User: The target is a glutathione transferase from Williamsia, or possibly one domain of it, and the binder is an 80-residue miniprotein.

Target sequence: MNEKVFHIAFADDWEGAQRFGEYEVSTRGKTLDDVGYIHATTEDKICQTASTVYQDAGLPLVALVIDCQALRAAGGSIAWDDHEQQAAPHAQRPRIMGPLPVDSDVVEPHTLVETSPGEWILG

Starting binder: MELKRDNADGYLELAPLDPILKRYRLLLGVRSKKAVDVEGVKPRRRKGYVYYSKVIEADSLEEAIRQANEFIEEILRKAA

Co-folded model of the target and the binder:
């Protein structure tokens, strides 16, 4: 039983990471260095995030499926924000506190395709 | 809208980080034993290459390419 978190990426950014061995984009338009962490989400928020953040960019997307236990074993960590704030607990989003390794045990890419306005499926 | 080259001389990718806000990501891999410091961009060594990653803000793809070429030329000059 292993928890998963998700990161939406431009497909080209993930492809470039295969060459470098690490993925360092935080979100559309921002790098890990810009933000200090990589934005991630839970499965139920993938479609909302794709629609609100990425839809008008016009570039192919992937959902990076991240195995939390494998990421920690590889030396990474995940923070769940708003612990000290009165934000709704189920509204919390995970933050990946460093680069993602290019390792299929840790990160598995799935094509993310918009089938109708606001509706996305993992391929 | 993006530039990519992968051959015996090295690796080059210039791609939009955000195509609407005109931020681009340059990824450069150079076959060299010598890592150099240009504009504070930290070099990374992997599998016989030295890699550089740089964000470019430009009003057009053509300007982003010009800035990328300036960076590449300086890297190659210092690494020679």

What is the site like?

Expert: It consists of short helical stretches, loops and a little strand. Acidic residues such as target D13, E22 and E24 and basic ones such as target R19 and R28 lie among the hydrophobic F10, F20, V25 and L59. The binder faces them mainly with its strands. All structures and binding effects here are computed, and none is measured.

User: Take the starting binder as the reference, with each mutant built on the best design so far. What does Y11E+D18E do?

Expert: Binder Y11 rests against target R19, and binder D18 forms a salt bridge with target R28. The pair is predicted to diminish binding sharply, leaving no reliable pose. Glutamate could in principle pair with either arginine, so charge matching alone seems insufficient.

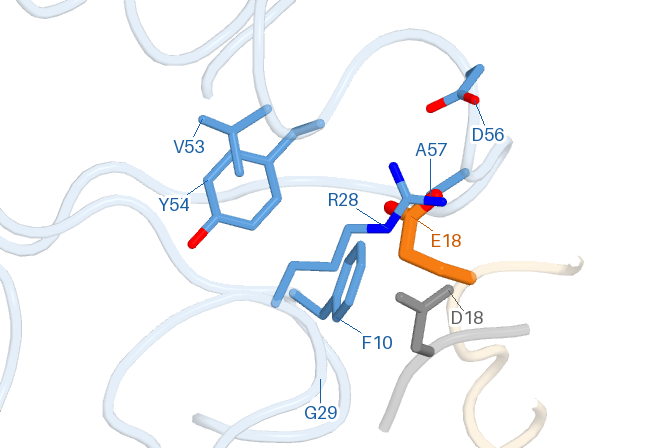
D18E overlaid on the reference pose near target R28 and D56, with the old side chain gray, the new one orange and target residues blue. Each close-up shows one of several predicted models, with close polar atoms joined by dashes; the discussion ignores those that don't recur across predictions.

User: What about D6S+L28R?

Expert: Binder D6 makes a salt bridge with target R19, while binder L28 has no lasting contact. Predicted binding is reduced. Neither new residue engages the target, and contacts elsewhere reshuffle. Losing the charge pair is a plausible cause, since serine is short and neutral.

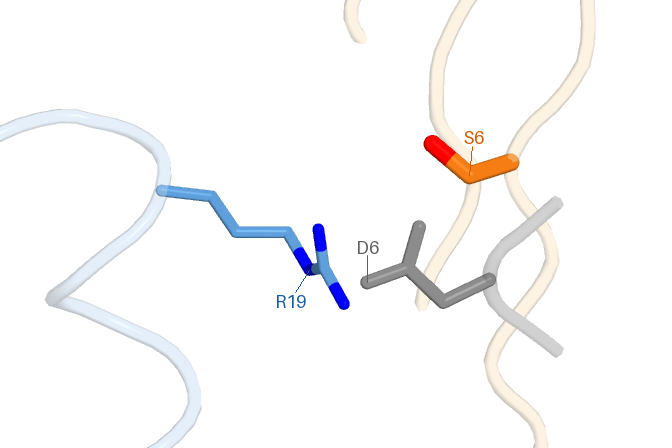
D6S beside target R19.

User: And R23Y+L27W?

Expert: Binder R23 hydrogen-bonds to the backbone of target G29 and pairs with target D34. Binder L27 lies against target G16 and F20. This mutant is predicted to be severely damaging, and its placement is uncertain. The large rings may crowd the interface.

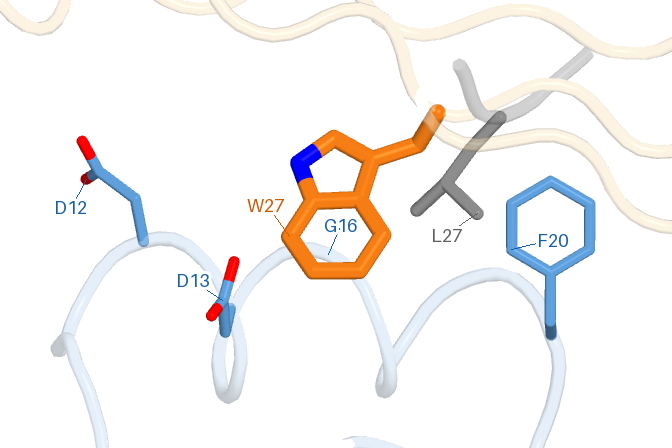
L27W with target D13, G16 and F20.

User: How does R25K+L27R fare?

Expert: Binder R25 forms a salt bridge with target D13, and binder L27 covers target G16 and F20. The pair is predicted to boost binding and becomes the reference. The pose shifts: binder K25 meets target V25, while binder R27 takes over the bridge to target D13, hydrogen-bonds to its backbone and lies along target A17 and F20. Arginine probably suits this spot because its stem covers nonpolar surface while its tip reaches the acid, though the mutations are not tested separately.

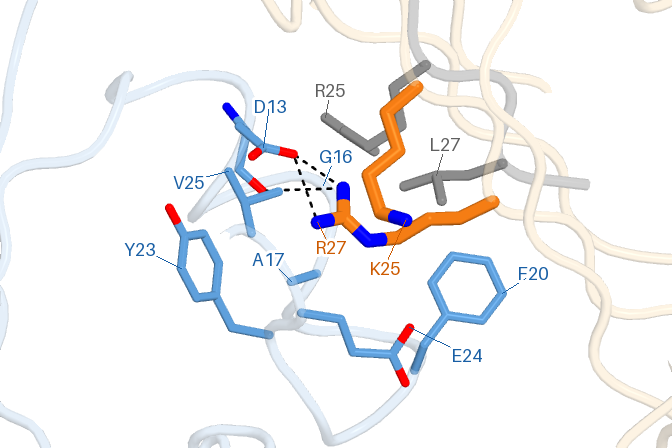
L27R and R25K among target D13, A17, F20 and V25.

User: What happens with E13Y+L17Y?

Expert: Binder E13 touches target G16 and F20. Binder L17 nestles against target V25 and G29, sharing a backbone hydrogen bond with the latter. Predicted binding is greatly reduced, with no trustworthy pose. A ring at binder position 17 might push those backbones apart.

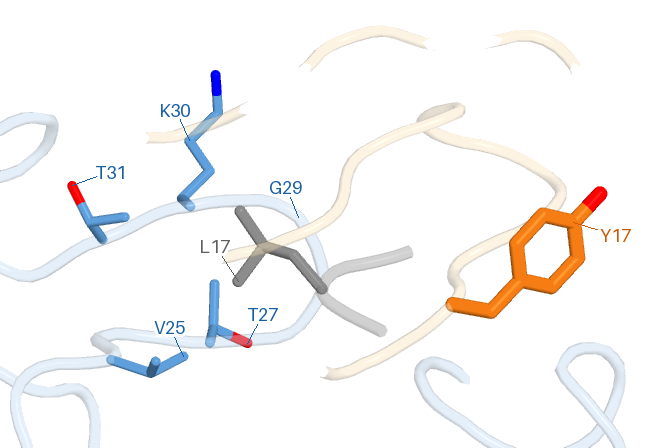
L17Y overlaid on the reference pose near target V25, G29 and T31.

User: And D18Q+Y49F?

Expert: Binder D18 pairs with target R28, and binder Y49 leans on target F20. The mutant is predicted to diminish binding heavily, and no dependable complex emerges. Glutamine gives up the charge that complements the arginine, although the missing tyrosine hydroxyl could also matter.

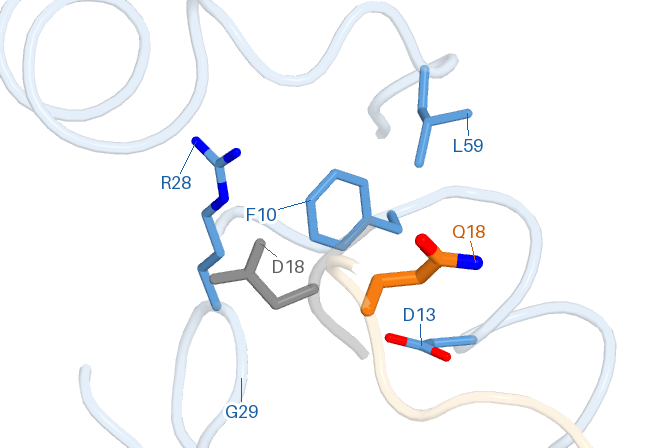
D18Q near target F10, R28 and G29.

User: What does P19A+K25Q do?

Expert: Binder P19 sits in a loop against target F10, A57 and L59, and binder K25 contacts target V25. The pair is predicted to be very damaging, with the binding mode unresolved. Proline may both stiffen the loop and fill that hydrophobic patch in a way alanine cannot.

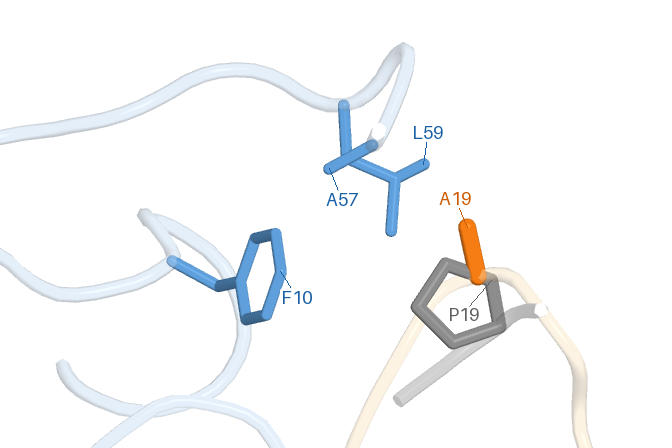
P19A with target F10, A57 and L59.

User: How about E13N+D18F?

Expert: Binder E13 lies against target G16 and F20, and binder D18 bridges to target R28. Predicted binding is strongly reduced. In a shifted pose, binder N13 only grazes the target, while binder F18 meets target R28 and A57 without a charge pair. The bridge from binder D6 to target R19 also goes. Nonpolar contact apparently does not make up for these losses.

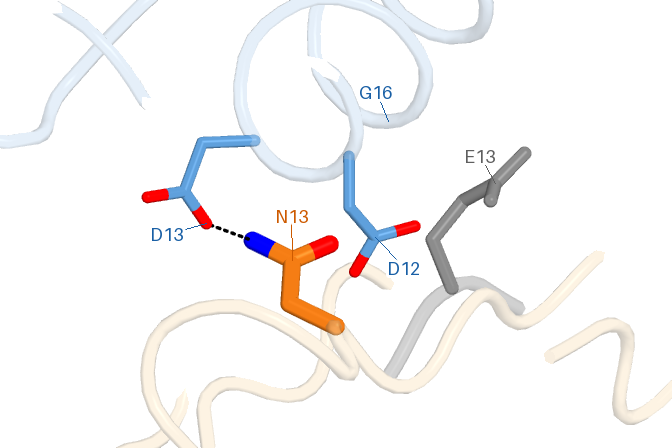
E13N near target D12, D13 and G16, with the reference binder overlaid on the mutant's pose.

User: And L28V+R44Y?

Expert: Binder L28 just brushes target F20, and binder R44 now forms a salt bridge with target E24. These mutations are predicted to diminish binding substantially. Binder V28 makes no stable contact, while binder Y44 touches target F20 and hydrogen-bonds to target E24. A neutral hydrogen bond may be a poor substitute for the salt bridge.

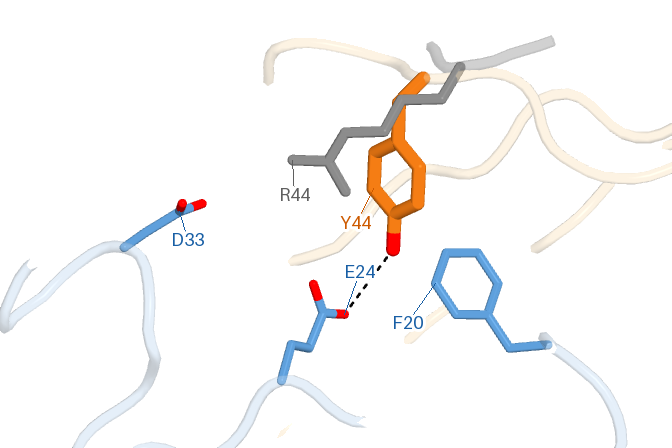
R44Y with target F20, E24 and D33.

User: What comes of E13L+R23Q?

Expert: Binder E13 contacts target G16 and F20. Binder R23 hydrogen-bonds to the backbone of target G29 but sits near the like-charged target K30. Predicted binding is essentially unchanged, so the reference stays. Binder L13 keeps the same partners, while binder Q23 hardly reaches target G29. Neither original charge seems essential, though gains and losses could be cancelling.

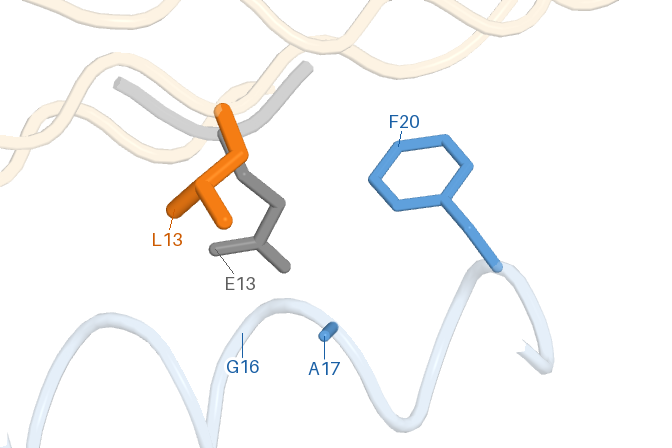
E13L beside target G16, A17 and F20.

User: What about L17R+I20G?

Expert: Binder L17 fits against target V25 and G29, and binder I20 lightly touches target R28 and D56. The mutant is predicted to be highly damaging. Binder R17 merely skims target R28, the backbone bond to target G29 is gone, and binder G20 has no lasting partner. A long, charged side chain probably fits the leucine's niche poorly, and glycine may loosen the loop.

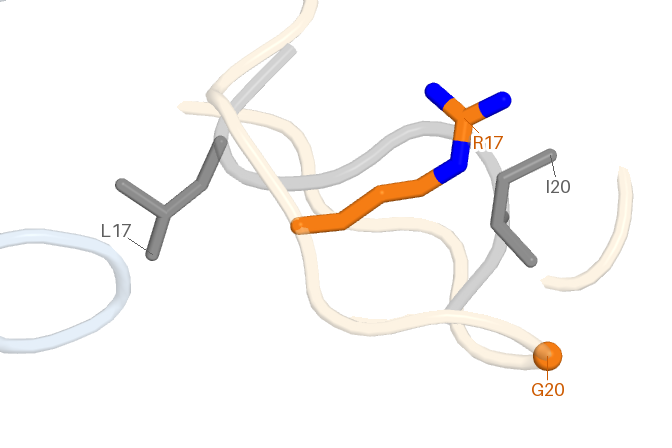
L17R and I20G, with the reference binder overlaid on the mutant's pose and no target residue near enough to draw.

User: And L17A+R31K?

Expert: Binder L17 contacts target V25 and G29, whereas binder R31 has no regular partner. Predicted binding is much reduced, and the pose is indeterminate. As the other change is conservative and outside the contacts, the lost leucine bulk is the likelier cause.

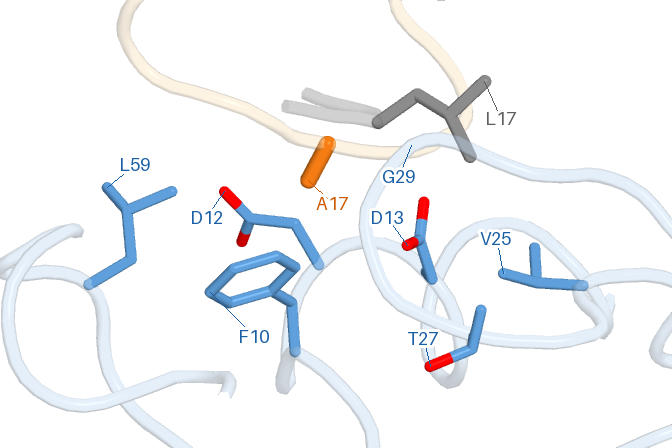
L17A near target V25, T27 and G29.

User: How does L17M+R27I do?

Expert: Binder L17 holds target V25 and G29, while binder R27 bonds to target D13 and lies along target A17 and F20. The pair is predicted to diminish binding greatly. Binder M17 still touches target G29 but loses target V25 and the backbone bond. Binder I27 covers target G16 and F20 but cannot pair with an acid. Hydrophobicity alone appears not to be enough.

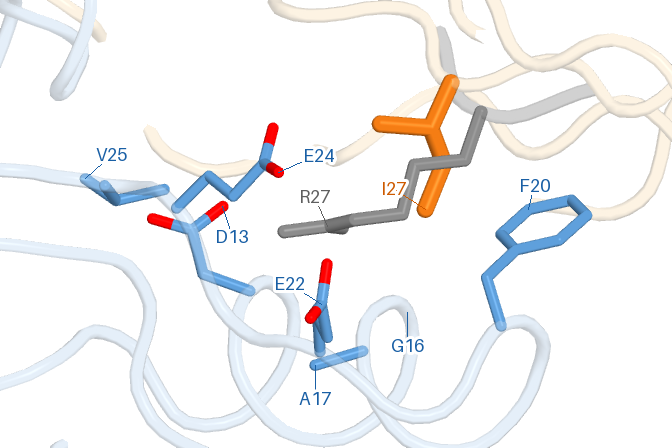
R27I among target D13, G16, A17 and F20.

User: What of L17E+I20G?

Expert: Binder L17 lies against target V25 and G29, and binder I20 is at the fringe of target R28 and D56. Predicted binding is drastically reduced, with no credible pose. Either charge at binder position 17 thus fares badly, perhaps from facing nonpolar surface, but both such mutants also carry I20G.

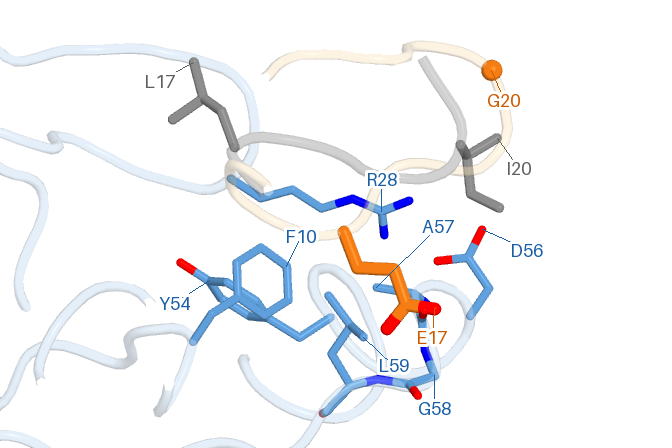
L17E and I20G overlaid on the reference pose near target F10, R28, D56 and L59.

User: And P19W+Y49V?

Expert: Binder P19 rests on target F10, A57 and L59, and binder Y49 on target F20. The combination is predicted to be badly damaging, and the binder finds no convincing position. Tryptophan may be too bulky for the proline's place, and valine too short to reach target F20.

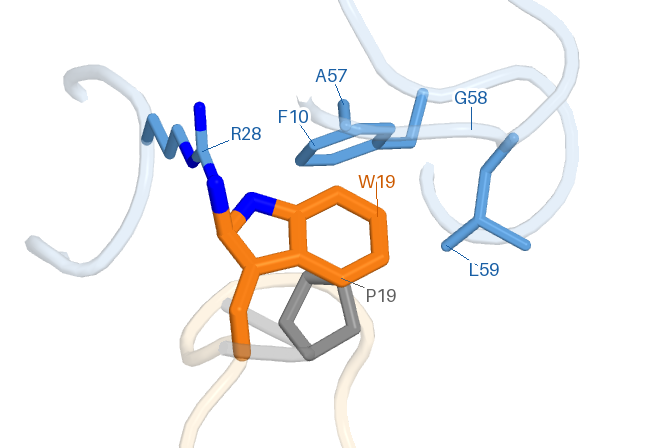
P19W with target F10, A57 and L59.

User: What does Y11F+Y51M do?

Expert: Binder Y11 contacts target R19 and F20, and binder Y51 contacts target F20 and E24. Predicted binding is improved, making this the reference. Binder F11 keeps both partners, binder M51 stays on target F20, and binder R44 gains a hydrogen bond to that residue's backbone. Less polar side chains may settle better around the target's ring, though neither mutation can be credited alone.

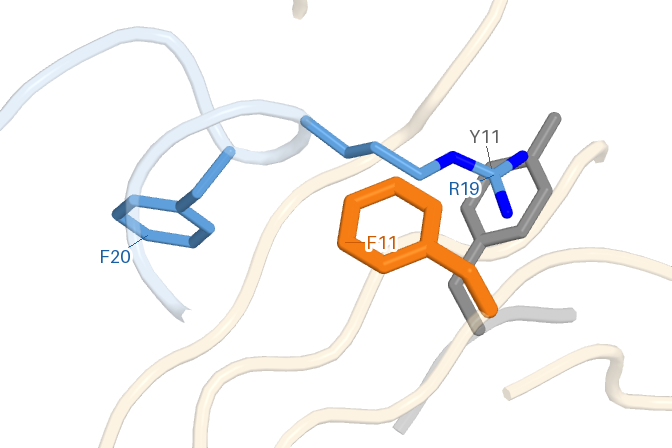
Y11F beside target R19 and F20.

User: How about P19D+R27K?

Expert: Binder P19 meets target F10, A57 and L59. Binder R27 now bridges target D13 and E24 while lying along target A17 and F20. The mutant is predicted to diminish binding severely, and no pose can be trusted. Aspartate would bring charge to a hydrophobic patch, and lysine lacks arginine's broad hydrogen-bonding tip, so either could be responsible.

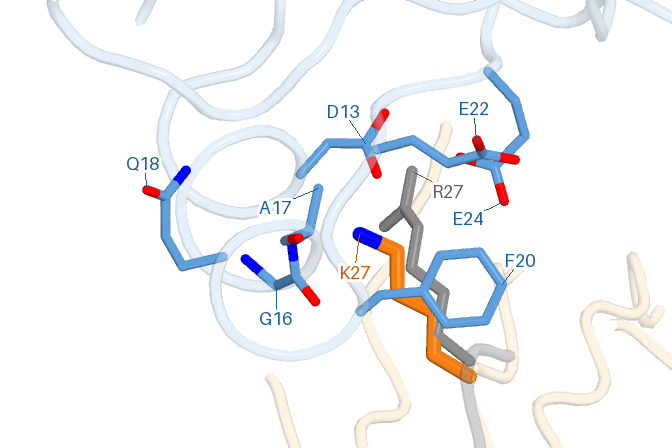
R27K overlaid on the reference pose near target D13, F20 and E24.

User: And K22G+R46H?

Expert: Binder K22 has no persistent contact, and binder R46 touches target G21. The pair is predicted to be advantageous and is carried forward as the reference. Binder G22 stays clear of the target, binder H46 still touches target G21, and binder M1 gains contact with target D12. These small differences do not really explain the gain.

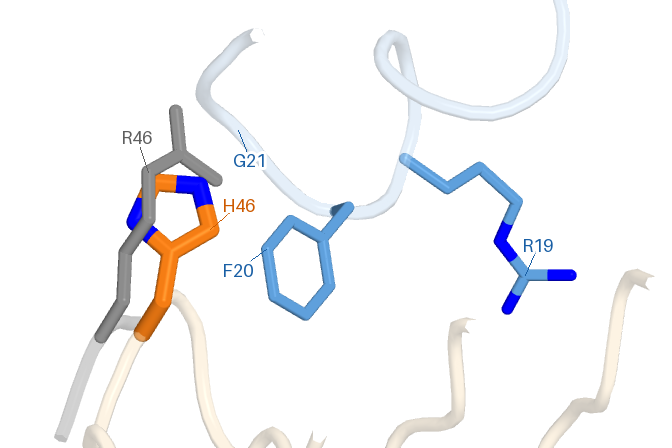
R46H near target R19, F20 and G21.

User: What happens with D6A+L17H?

Expert: Binder D6 pairs with target R19, and binder L17 sits against target V25 and G29. Predicted binding is sharply reduced, with no well-defined pose. Alanine cannot form the salt bridge, and histidine's polar ring probably fits the leucine's place poorly.

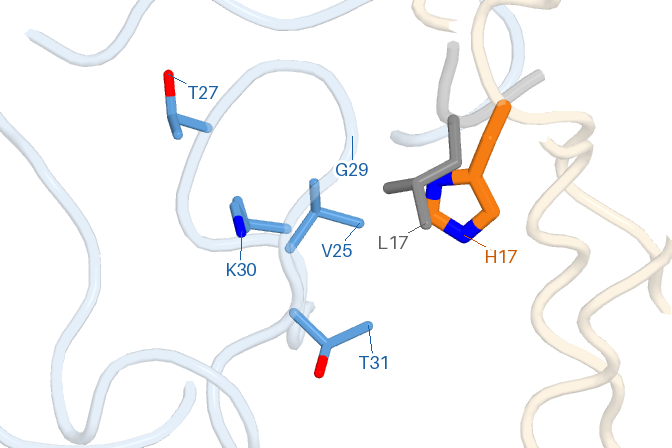
L17H near target V25, G29 and T31.

User: Which design comes out best overall?

Expert: The one carrying Y11F+K22G+R25K+L27R+R46H+Y51M. Its predicted binding is far better than the starting binder's, and its interface is modelled with confidence.

Final binder: MELKRDNADGFLELAPLDPILGRYKLRLGVRSKKAVDVEGVKPRRHKGYVMYSKVIEADSLEEAIRQANEFIEEILRKAA

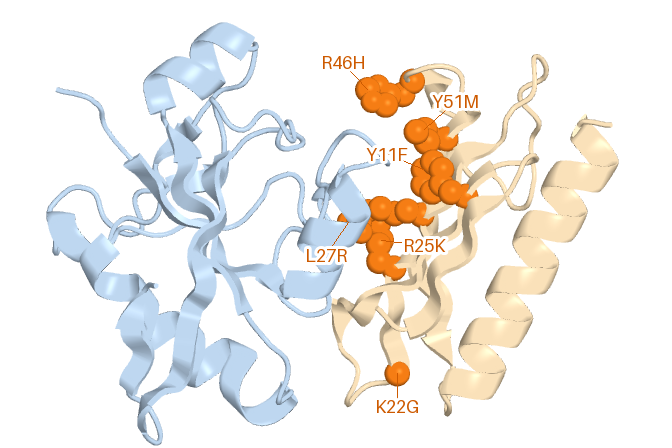
The whole final complex, with the target pale blue, the binder pale orange and side chains that differ from the start as orange spheres.

User: So what does this target want from a binder?

Expert: The predictions favor keeping binder L17, D18 and P19: leucine against target V25 with a backbone bond to target G29, a short acid for target R28, and proline on target F10 and L59. Every mutant that alters these positions is predicted to bind far worse, although each carries a second mutation.

They also favor arginine at binder position 27, spanning target D13 and E24 with its stem on target F20. Binder F11 and M51 supply nonpolar surface by target R19 and F20. Around them, charges are complementary, with binder D6 facing target R19, and binder K25 and R44 facing target E24 and E22, respectively. Binder positions 13 and 23 look more forgiving, at least of leucine and glutamine together.

The predictions argue against resizing or charging binder L17 and P19, removing the acids that face the target's arginines, and assuming that a similar side chain, such as glutamate for aspartate or lysine for arginine, will always do the same job.